Interviewer: What surface does this antibody Fv cover on its target, a LytR/AlgR family response regulator transcription factor from Emticicia?

The target sequence is: MTQINLNFKTSILPNEMMYFVAGINYTIIYYKNRTEIICVPLKKIEEKLQSYPFCRIHKSYLVNVNYMSDRKTRYLIEMTDNSILTISRRKTSAFKKFLKKNASVKALTKKRVINADYPAPESK

The starting Fv is: VH: EVKLEESGGGLVQPGGSMKLSCAASGFTVSDVFMDWVRQSPEKGLEWVAEIGDDVYDGAIHYAESVKGRFTVSRDDSKSSVYLQMNSLRAEDTGIYYCSGDDFDYWGQGTLVTVSA VL: QVVLTQSPGIMSASPGEKVTITCSASSSVLEMYWFQQKPGTSPKLWIYSTSDLASGVPARFRGSGSGTSYSLTISRMEAEDAATYYCQQPYYYPVTFGGGTKLEIK

Predicted structure:
Amino acid sequence: MTQINLNFKTSILPNEMMYFVAGINYTIIYYKNRTEIICVPLKKIEEKLQSYPFCRIHKSYLVNVNYMSDRKTRYLIEMTDNSILTISRRKTSAFKKFLKKNASVKALTKKRVINADYPAPESK
Amino acid sequence: EVKLEESGGGLVQPGGSMKLSCAASGFTVSDVFMDWVRQSPEKGLEWVAEIGDDVYDGAIHYAESVKGRFTVSRDDSKSSVYLQMNSLRAEDTGIYYCSGDDFDYWGQGTLVTVSA
Amino acid sequence: QVVLTQSPGIMSASPGEKVTITCSASSSVLEMYWFQQKPGTSPKLWIYSTSDLASGVPARFRGSGSGTSYSLTISRMEAEDAATYYCQQPYYYPVTFGGGTKLEIK
């Protein structure tokens, strides 16, 4: 197992990371079973993980494609923890290229059972 | 240069059928999402259908108002997208646009008039 | 489905005037798209992802908003800006458009 150092105090195992979410001055790390907040820009994390199956799908989201469970719409994906993340329009072409080059993610583009047109959540 | 050109519109009676074509050039149709959007004075712009890119495995979605009556398809060898319209109703009257690459490309539209 | 309500339906503005067009969603959407349409032409993508200007769109245009409330602003109206503007959400099925705002030059 290869650990990647994100800063002096934080190391990660790429295979256990689902995704990263940028805040204003911090990044939230989503592990399989916990979260962690670090003061490292998302761009730096992306650079350190460039040899791993992480794709920048949004200015705020860096995702491990092995933890994508479904593609809901042209701009929405579901992660294995049922989180819904957006793919920004600027990132759509790069995301498609990334998926085409990574054979392990072809199964992730399969459609879910057909009754799900993915309507907006009902307002309350 | 990207170009989309719709054809096949015209006058049709209620209950009739019509097939619209969208000829594309300047890009590969299977690399982008393609959409049909219609416009009428009564309803404004109304999304009708999409056909997804190859990464999305060509997934198809319809507006509820046309589901079961309309069929979208794509022929990659002819660089074309089609809309087969059956059981046409007066409310289907409008200008039908072919749109591509997430609504960035639009054709000129083709008029469909459903009138007795 | 997400209903998009634009306001106003029609407005006029003099050259140099600031113009604001609003789009209200019936439930929270993620981002908003805007299209410009002139008579006899097809719609044009004008603003995408809430605030990003499409290619060739003048810098006097600005998009903003979040959740259920979005707007398109023209800092100084010009005659060429007279058109109908539509908001759109492409994130949830069915994809929906607003009813349009017709902007006229005074």

Designer: It covers a strongly basic patch. Target Arg74 and Tyr75 are central to it, joined by Arg89, Arg90, Lys96 and Lys100 in helices and by a loop around Asp117 and Tyr118. All structures and binding outcomes here are computed rather than measured. Binder residues always carry VH or VL, the rest belong to the target, and numbering is sequential along each chain.

Interviewer: How does VL Tyr33→Lys affect the thermodynamic favourability of binding?

Designer: It is predicted to go down. This CDR-L1 tyrosine hydrogen-bonds to target Tyr75 and lies against both Tyr75 and Arg89. The lysine design has no reliable placement, so its contacts are unknown, but trading a ring for a positive charge beside an arginine is a plausible cost.

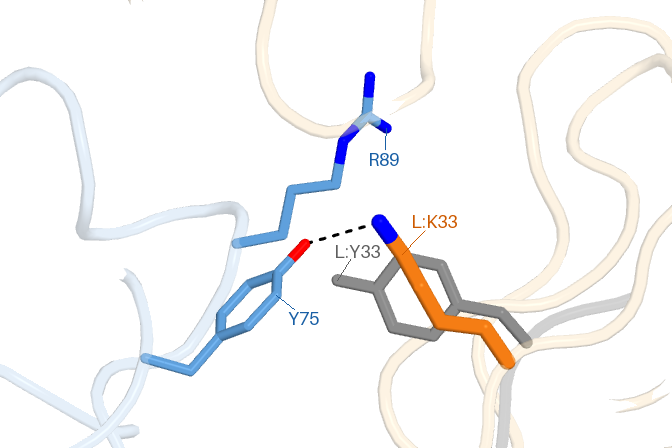
VL Tyr33→Lys with target Tyr75 and Arg89, showing the old side chain in gray, the new one in orange and target residues in blue. The close-ups each come from a single predicted structure, whose polar contacts are dashed; only those that persist from model to model count as bonds in the text.

Interviewer: Classify binding after VH Asp53→Asn as increased, decreased or unchanged.

Designer: Decreased, in the prediction. The CDR-H2 aspartate rests against target Lys96 and forms a salt bridge with it. Asparagine has a similar shape but no charge, so losing that attraction may be the cause, though the new arrangement is too uncertain to read.

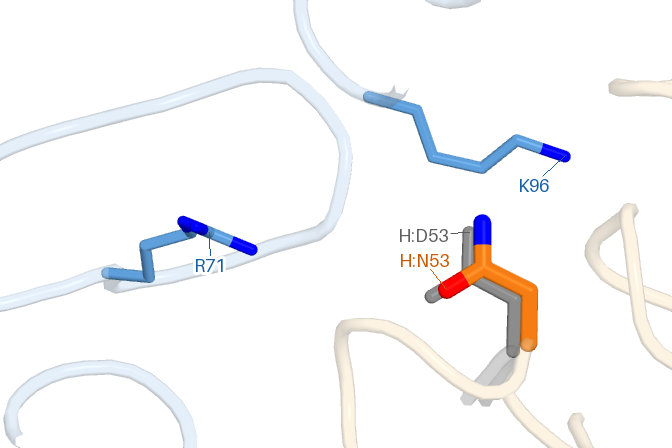
VH Asp53→Asn with target Arg71 and Lys96.

Interviewer: Give me a call on VL Ser49→Asn: keep, cut or indifferent?

Designer: Cut; predicted binding worsens sharply. This CDR-L2 serine only grazes target Arg89, and the mutant complex cannot be modelled with confidence. The contacts don't explain so large a loss, although there may be little room for a bigger side chain.

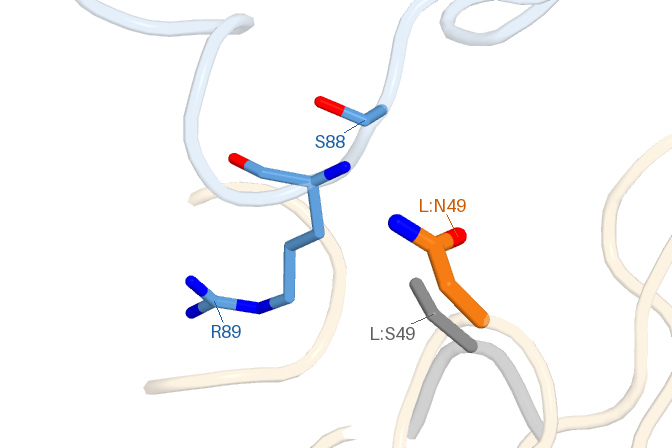
VL Ser49→Asn with target Ser88 and Arg89.

Interviewer: Suppose someone swaps in VH Asp101→Leu. Is that an upgrade?

Designer: No, it is predicted to be more of a wash. This CDR-H3 position loses its backbone hydrogen bond to target Arg89, which leucine hardly reaches. New contacts elsewhere, including a salt bridge from VH Asp54 to target Lys100, may compensate. The starting design remains the running best.

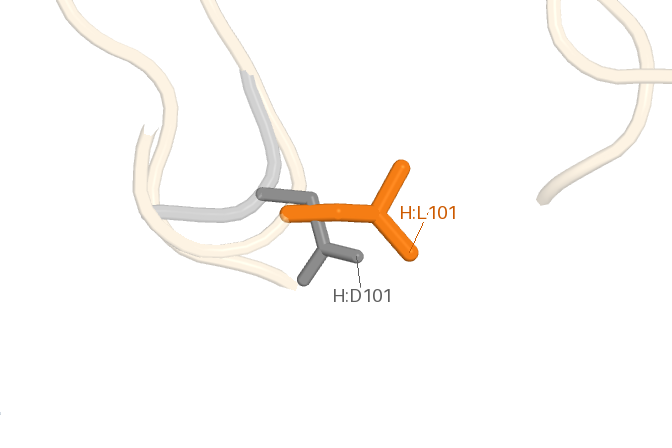
VH Asp101→Leu, with no target residue near enough to be drawn.

Interviewer: What happens to the favourability of binding with VL Tyr91→Trp?

Designer: The computed favourability drops a long way. In CDR-L3, the tyrosine nestles against target Tyr75 and Leu76 while its backbone hydrogen-bonds to Thr73. No dependable structure emerges with tryptophan. I infer that its double ring is too bulky for the space.

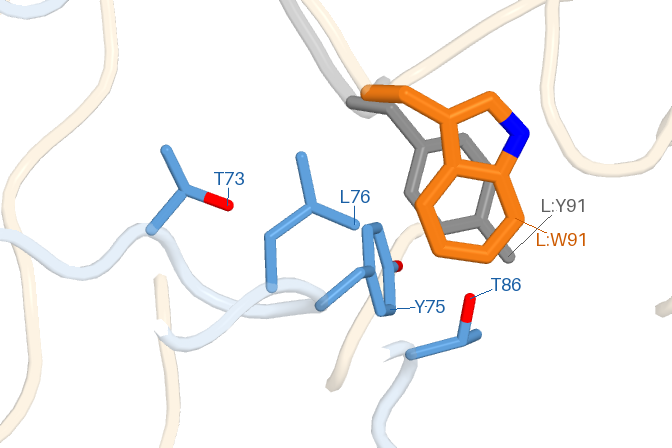
VL Tyr91→Trp with target Thr73, Tyr75, Leu76 and Thr86.

Interviewer: How do you classify the effect of VH Asp102→Gln?

Designer: Predicted binding is essentially unchanged. This CDR-H3 residue gives up its salt bridge to target Arg74 and its hydrogen bond to Tyr75. The longer glutamine still touches Tyr75 and keeps the backbone bond to Arg89, adding packing against Arg89 and a hydrogen bond to Thr92. Some VL contacts also disappear, and the gains and losses seem to cancel.

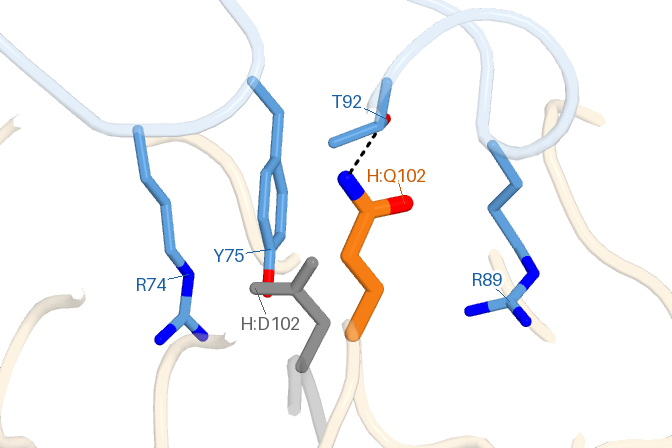
VH Asp102→Gln with target Arg74, Tyr75, Arg89 and Thr92.

Interviewer: Keep, cut or indifferent on VL Tyr91→Leu?

Designer: Indifferent; modelled binding is flat, so the tyrosine stays. Leucine preserves the backbone bond to target Thr73 and the packing against Tyr75 and Leu76. That suggests a hydrophobic side chain can serve here without being aromatic.

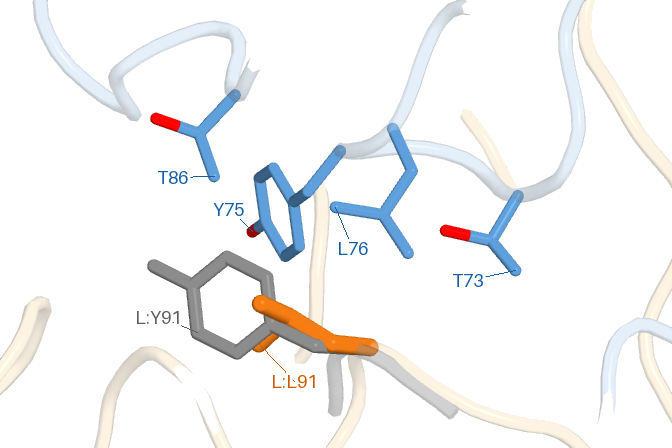
VL Tyr91→Leu with target Thr73, Tyr75, Leu76 and Thr86.

Interviewer: Would VH Asp102→Asn be an upgrade for binding?

Designer: Yes, a predicted upgrade, and it becomes the running best. Asparagine replaces the salt bridge to target Arg74 with a hydrogen bond and close packing. It loses the hydrogen bond to Tyr75 but stays against that ring and keeps the backbone bond to Arg89.

Elsewhere, VH Asp31 and VH Asp54 take over from VH Asp53 in pairing with target Lys96, and VH Asp54 also reaches Lys100. Since VH Asp35 and VH Glu50 already pair with Arg74, a short neutral amide may suit it better than another acid.

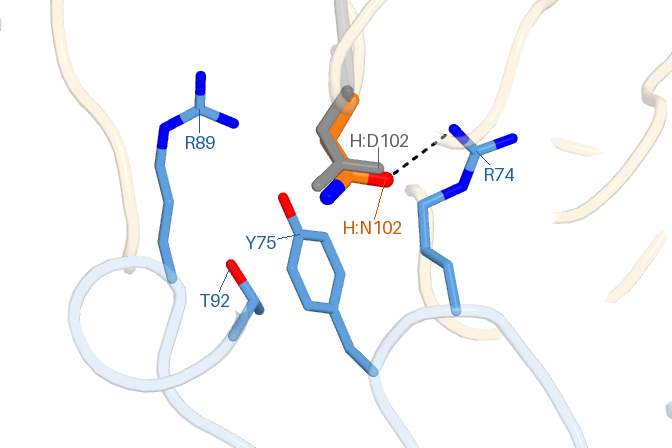
VH Asp102→Asn with target Arg74, Tyr75, Arg89 and Thr92.

Interviewer: From there, how does VH Asn102→Tyr affect favourability?

Designer: It is expected to go down. Tyrosine still touches target Tyr75 and hydrogen-bonds to Thr92, but it loses Arg74 and the backbone bond to Arg89. The recently gained lysine bridges vanish too, while that of VH Asp53 returns. A large ring seems unable to engage Arg74 as the short side chains do.

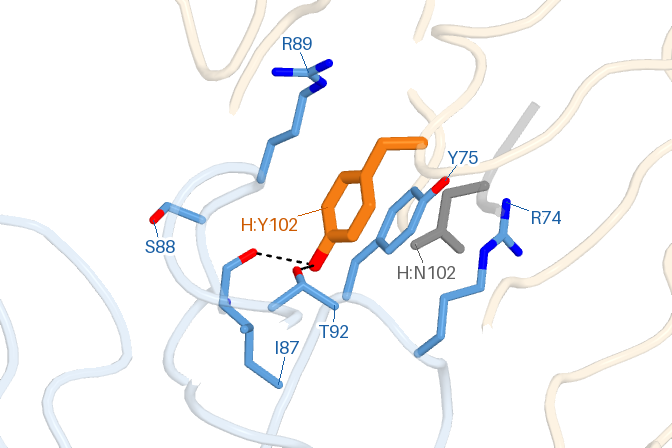
VH Asn102→Tyr with target Arg74, Tyr75, Arg89 and Thr92 among the residues drawn.

Interviewer: Is binding increased, decreased or unchanged by VH Asp31→Asn?

Designer: Decreased, as modelled. This CDR-H1 residue keeps its backbone bond to target Lys96, but its salt bridge to that lysine becomes a neutral side chain's hydrogen bond. The same substitution that helps at VH position 102 hurts here, probably because the charge itself matters beside the lysines.

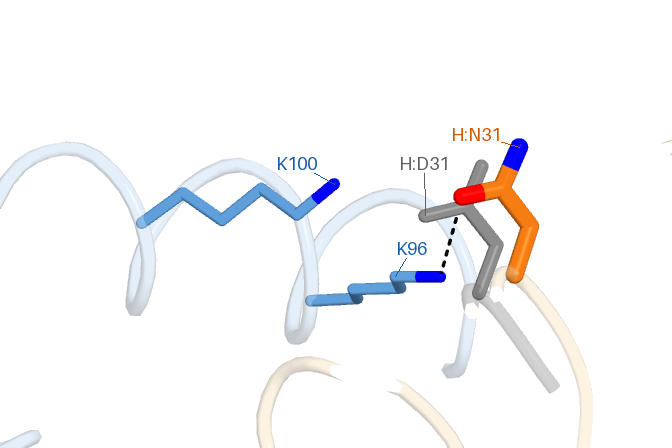
VH Asp31→Asn with target Lys96 and Lys100.

Interviewer: What is your call on VH Phe33→Ile?

Designer: Cut; predicted binding is far worse. The CDR-H1 phenylalanine lies against target Arg74, whereas the isoleucine design yields no trustworthy pose. An aromatic face pairs well with arginine's flat, charged end, and a branched aliphatic chain presumably cannot replace it.

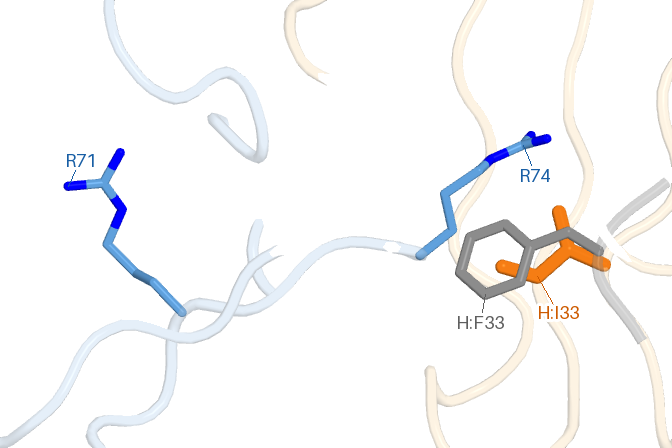
VH Phe33→Ile with target Arg71 and Arg74.

Interviewer: Suppose VL Tyr91→Phe goes in. Is that an upgrade?

Designer: Yes, binding is predicted to improve, and it joins VH Asn102 in the running best. Phenylalanine keeps the backbone bond to target Thr73 and the packing against Tyr75 and Leu76, while shedding a contact that the tyrosine has by now made with Thr86. VH Tyr56 also gains contact with target Arg112. Taken with leucine and tryptophan, this suggests a nonpolar site of limited size, where a single ring fits and the hydroxyl is a liability.

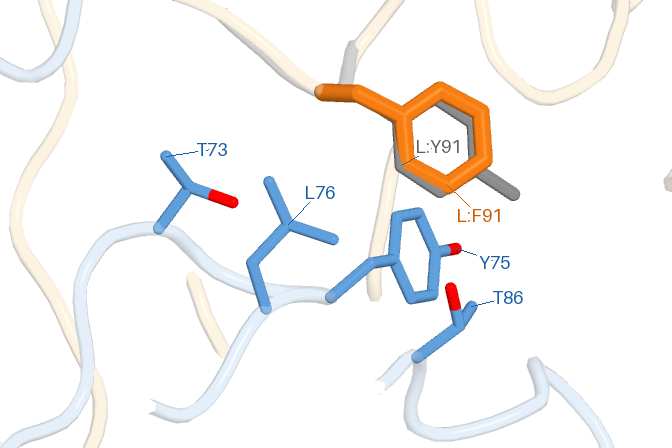
VL Tyr91→Phe with target Thr73, Tyr75, Leu76 and Thr86.

Interviewer: On this background, what does VH Asn102→Tyr do to favourability?

Designer: It falls steeply in the prediction. Tyrosine now sits against target Tyr75 and Arg89, with hydrogen bonds to Tyr75 and the Ile87 backbone, but again abandons Arg74. VH Asp31 also loses its bridges to target Lys96 and Lys100. On both backgrounds, the new contacts apparently fail to repay those disrupted.

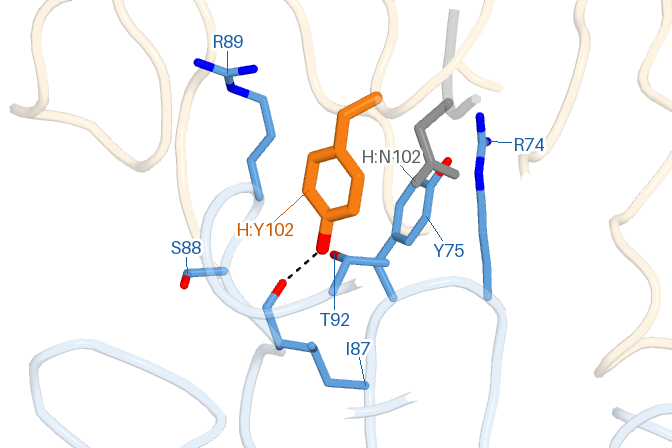
VH Asn102→Tyr with target Arg74, Tyr75, Ile87 and Arg89 among the residues drawn.

Interviewer: Classify the effect of VL Tyr33→Trp on binding.

Designer: Greatly decreased, by prediction. Tryptophan retains the tyrosine's contact with target Tyr75 and adds Arg89. However, VH Asn102 switches its hydrogen bond from Arg74 to Tyr75, and VH Phe33 and VH Asp53 lose contacts with Arg71. The extra bulk may disturb its neighbours; with lysine also faring poorly, the site seems to favor tyrosine's size and chemistry.

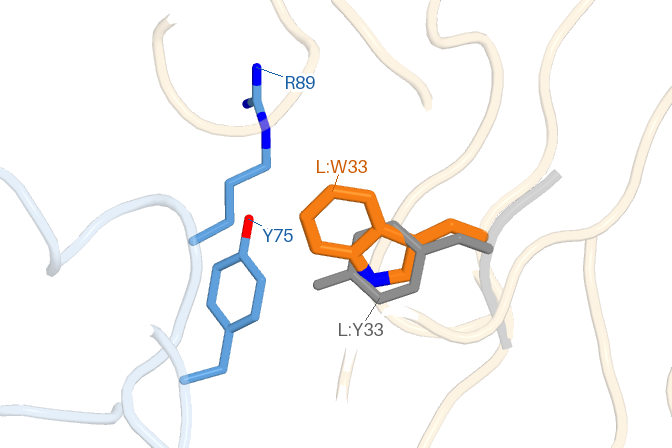
VL Tyr33→Trp with target Tyr75 and Arg89.

Interviewer: Give me a call on VH Tyr56→Asp.

Designer: Keep; computed binding improves, making this the running best. The CDR-H2 tyrosine hydrogen-bonds to target Arg112 and the backbone of Arg71 and Lys72, and leans on both arginines. Aspartate merely brushes Arg71. VH Glu50 gains packing with target Arg74 and VH His61 with Asn115, while VH Asp53 loses its bridge to Arg71. These contacts don't readily explain the gain, though longer-range attraction to the basic surface might.

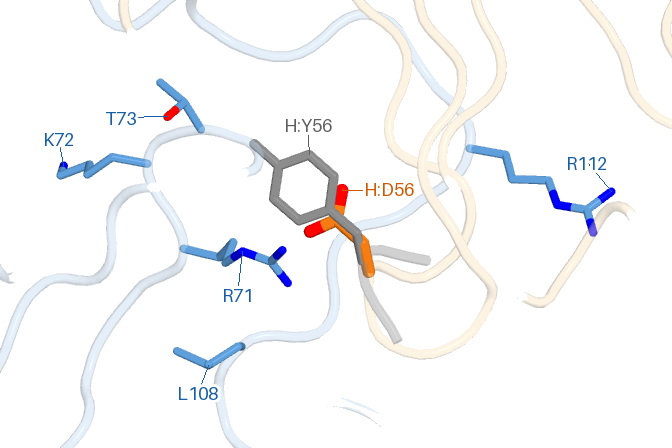
VH Tyr56→Asp with target Arg71, Lys72, Thr73, Leu108 and Arg112.

Interviewer: Would swapping in VL Val95→Ile be an upgrade?

Designer: No, predicted binding is about level, so valine stays. Either residue at this CDR-L3 position only skims target Arg74. VH Asn102 loses its packing against that arginine, with no evident net cost.

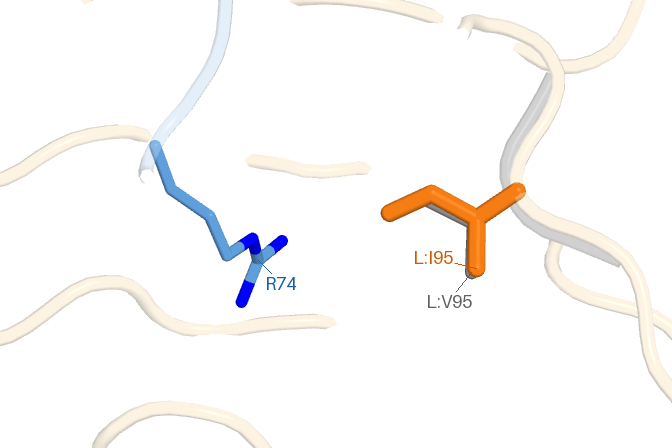
VL Val95→Ile with target Arg74.

Interviewer: How is favourability affected by VL Tyr48→Asp?

Designer: It is predicted to go down. This framework tyrosine lies along target Arg89 and hydrogen-bonds to Arg90. Aspartate stays against Arg89 and forms a salt bridge with it, and VH Asp104 gains one too. But the Arg90 bond goes, along with the backbone bonds from VH Asp101 and VH Asn102 to Arg89. The added charge may draw that arginine out of a better arrangement.

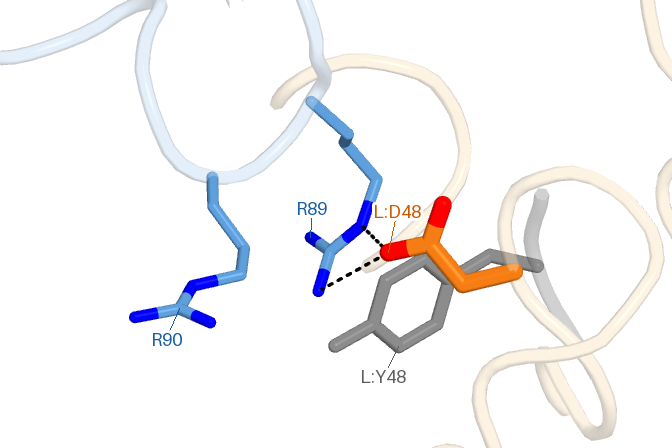
VL Tyr48→Asp with target Arg89 and Arg90.

Interviewer: Which design is best overall?

Designer: The one carrying VH Asp102→Asn, VL Tyr91→Phe and VH Tyr56→Asp. Its predicted binding is far better than the start's, with moderate confidence in the modelled interface.

Its sequence is: VH: EVKLEESGGGLVQPGGSMKLSCAASGFTVSDVFMDWVRQSPEKGLEWVAEIGDDVDDGAIHYAESVKGRFTVSRDDSKSSVYLQMNSLRAEDTGIYYCSGDNFDYWGQGTLVTVSA VL: QVVLTQSPGIMSASPGEKVTITCSASSSVLEMYWFQQKPGTSPKLWIYSTSDLASGVPARFRGSGSGTSYSLTISRMEAEDAATYYCQQPFYYPVTFGGGTKLEIK

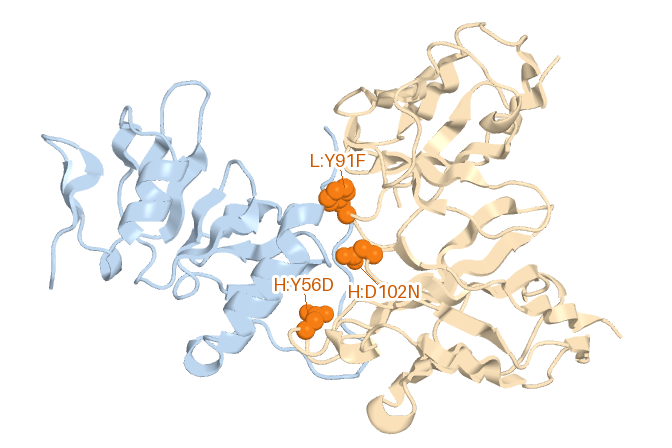
The whole final complex, with the target pale blue, the binder pale orange and the side chains of VH Asp56, VH Asn102 and VL Phe91 as orange spheres.

Interviewer: So what does this target want from a binder?

Designer: The predictions favor surrounding target Arg74 with the acids VH Asp35 and VH Glu50, the rings of VH Phe33 and VH Phe103, and a short amide at VH position 102. Against target Tyr75, they favor tyrosine at VL position 33 and phenylalanine at VL position 91.

Target Lys96 and Lys100 call for acids, supplied in the final design by VH Asp31 and VH Asp54. Arg89 and Arg90 are held by VL Tyr48, VL Asp52 and the CDR-H3 backbone. VL Tyr92 and VL Tyr93 cover the loop around target Tyr118, though no mutation tests them.

The predictions argue against oversized rings near Tyr75, lysine at VL position 33, asparagine in place of VL Ser49, losing the ring of VH Phe33, and neutralizing acids that pair with Lys96. Negative charge is favored selectively on this basic surface: it helps at VH position 56, but at VL position 48 an existing hydrogen-bond network appears to be worth more than a new salt bridge.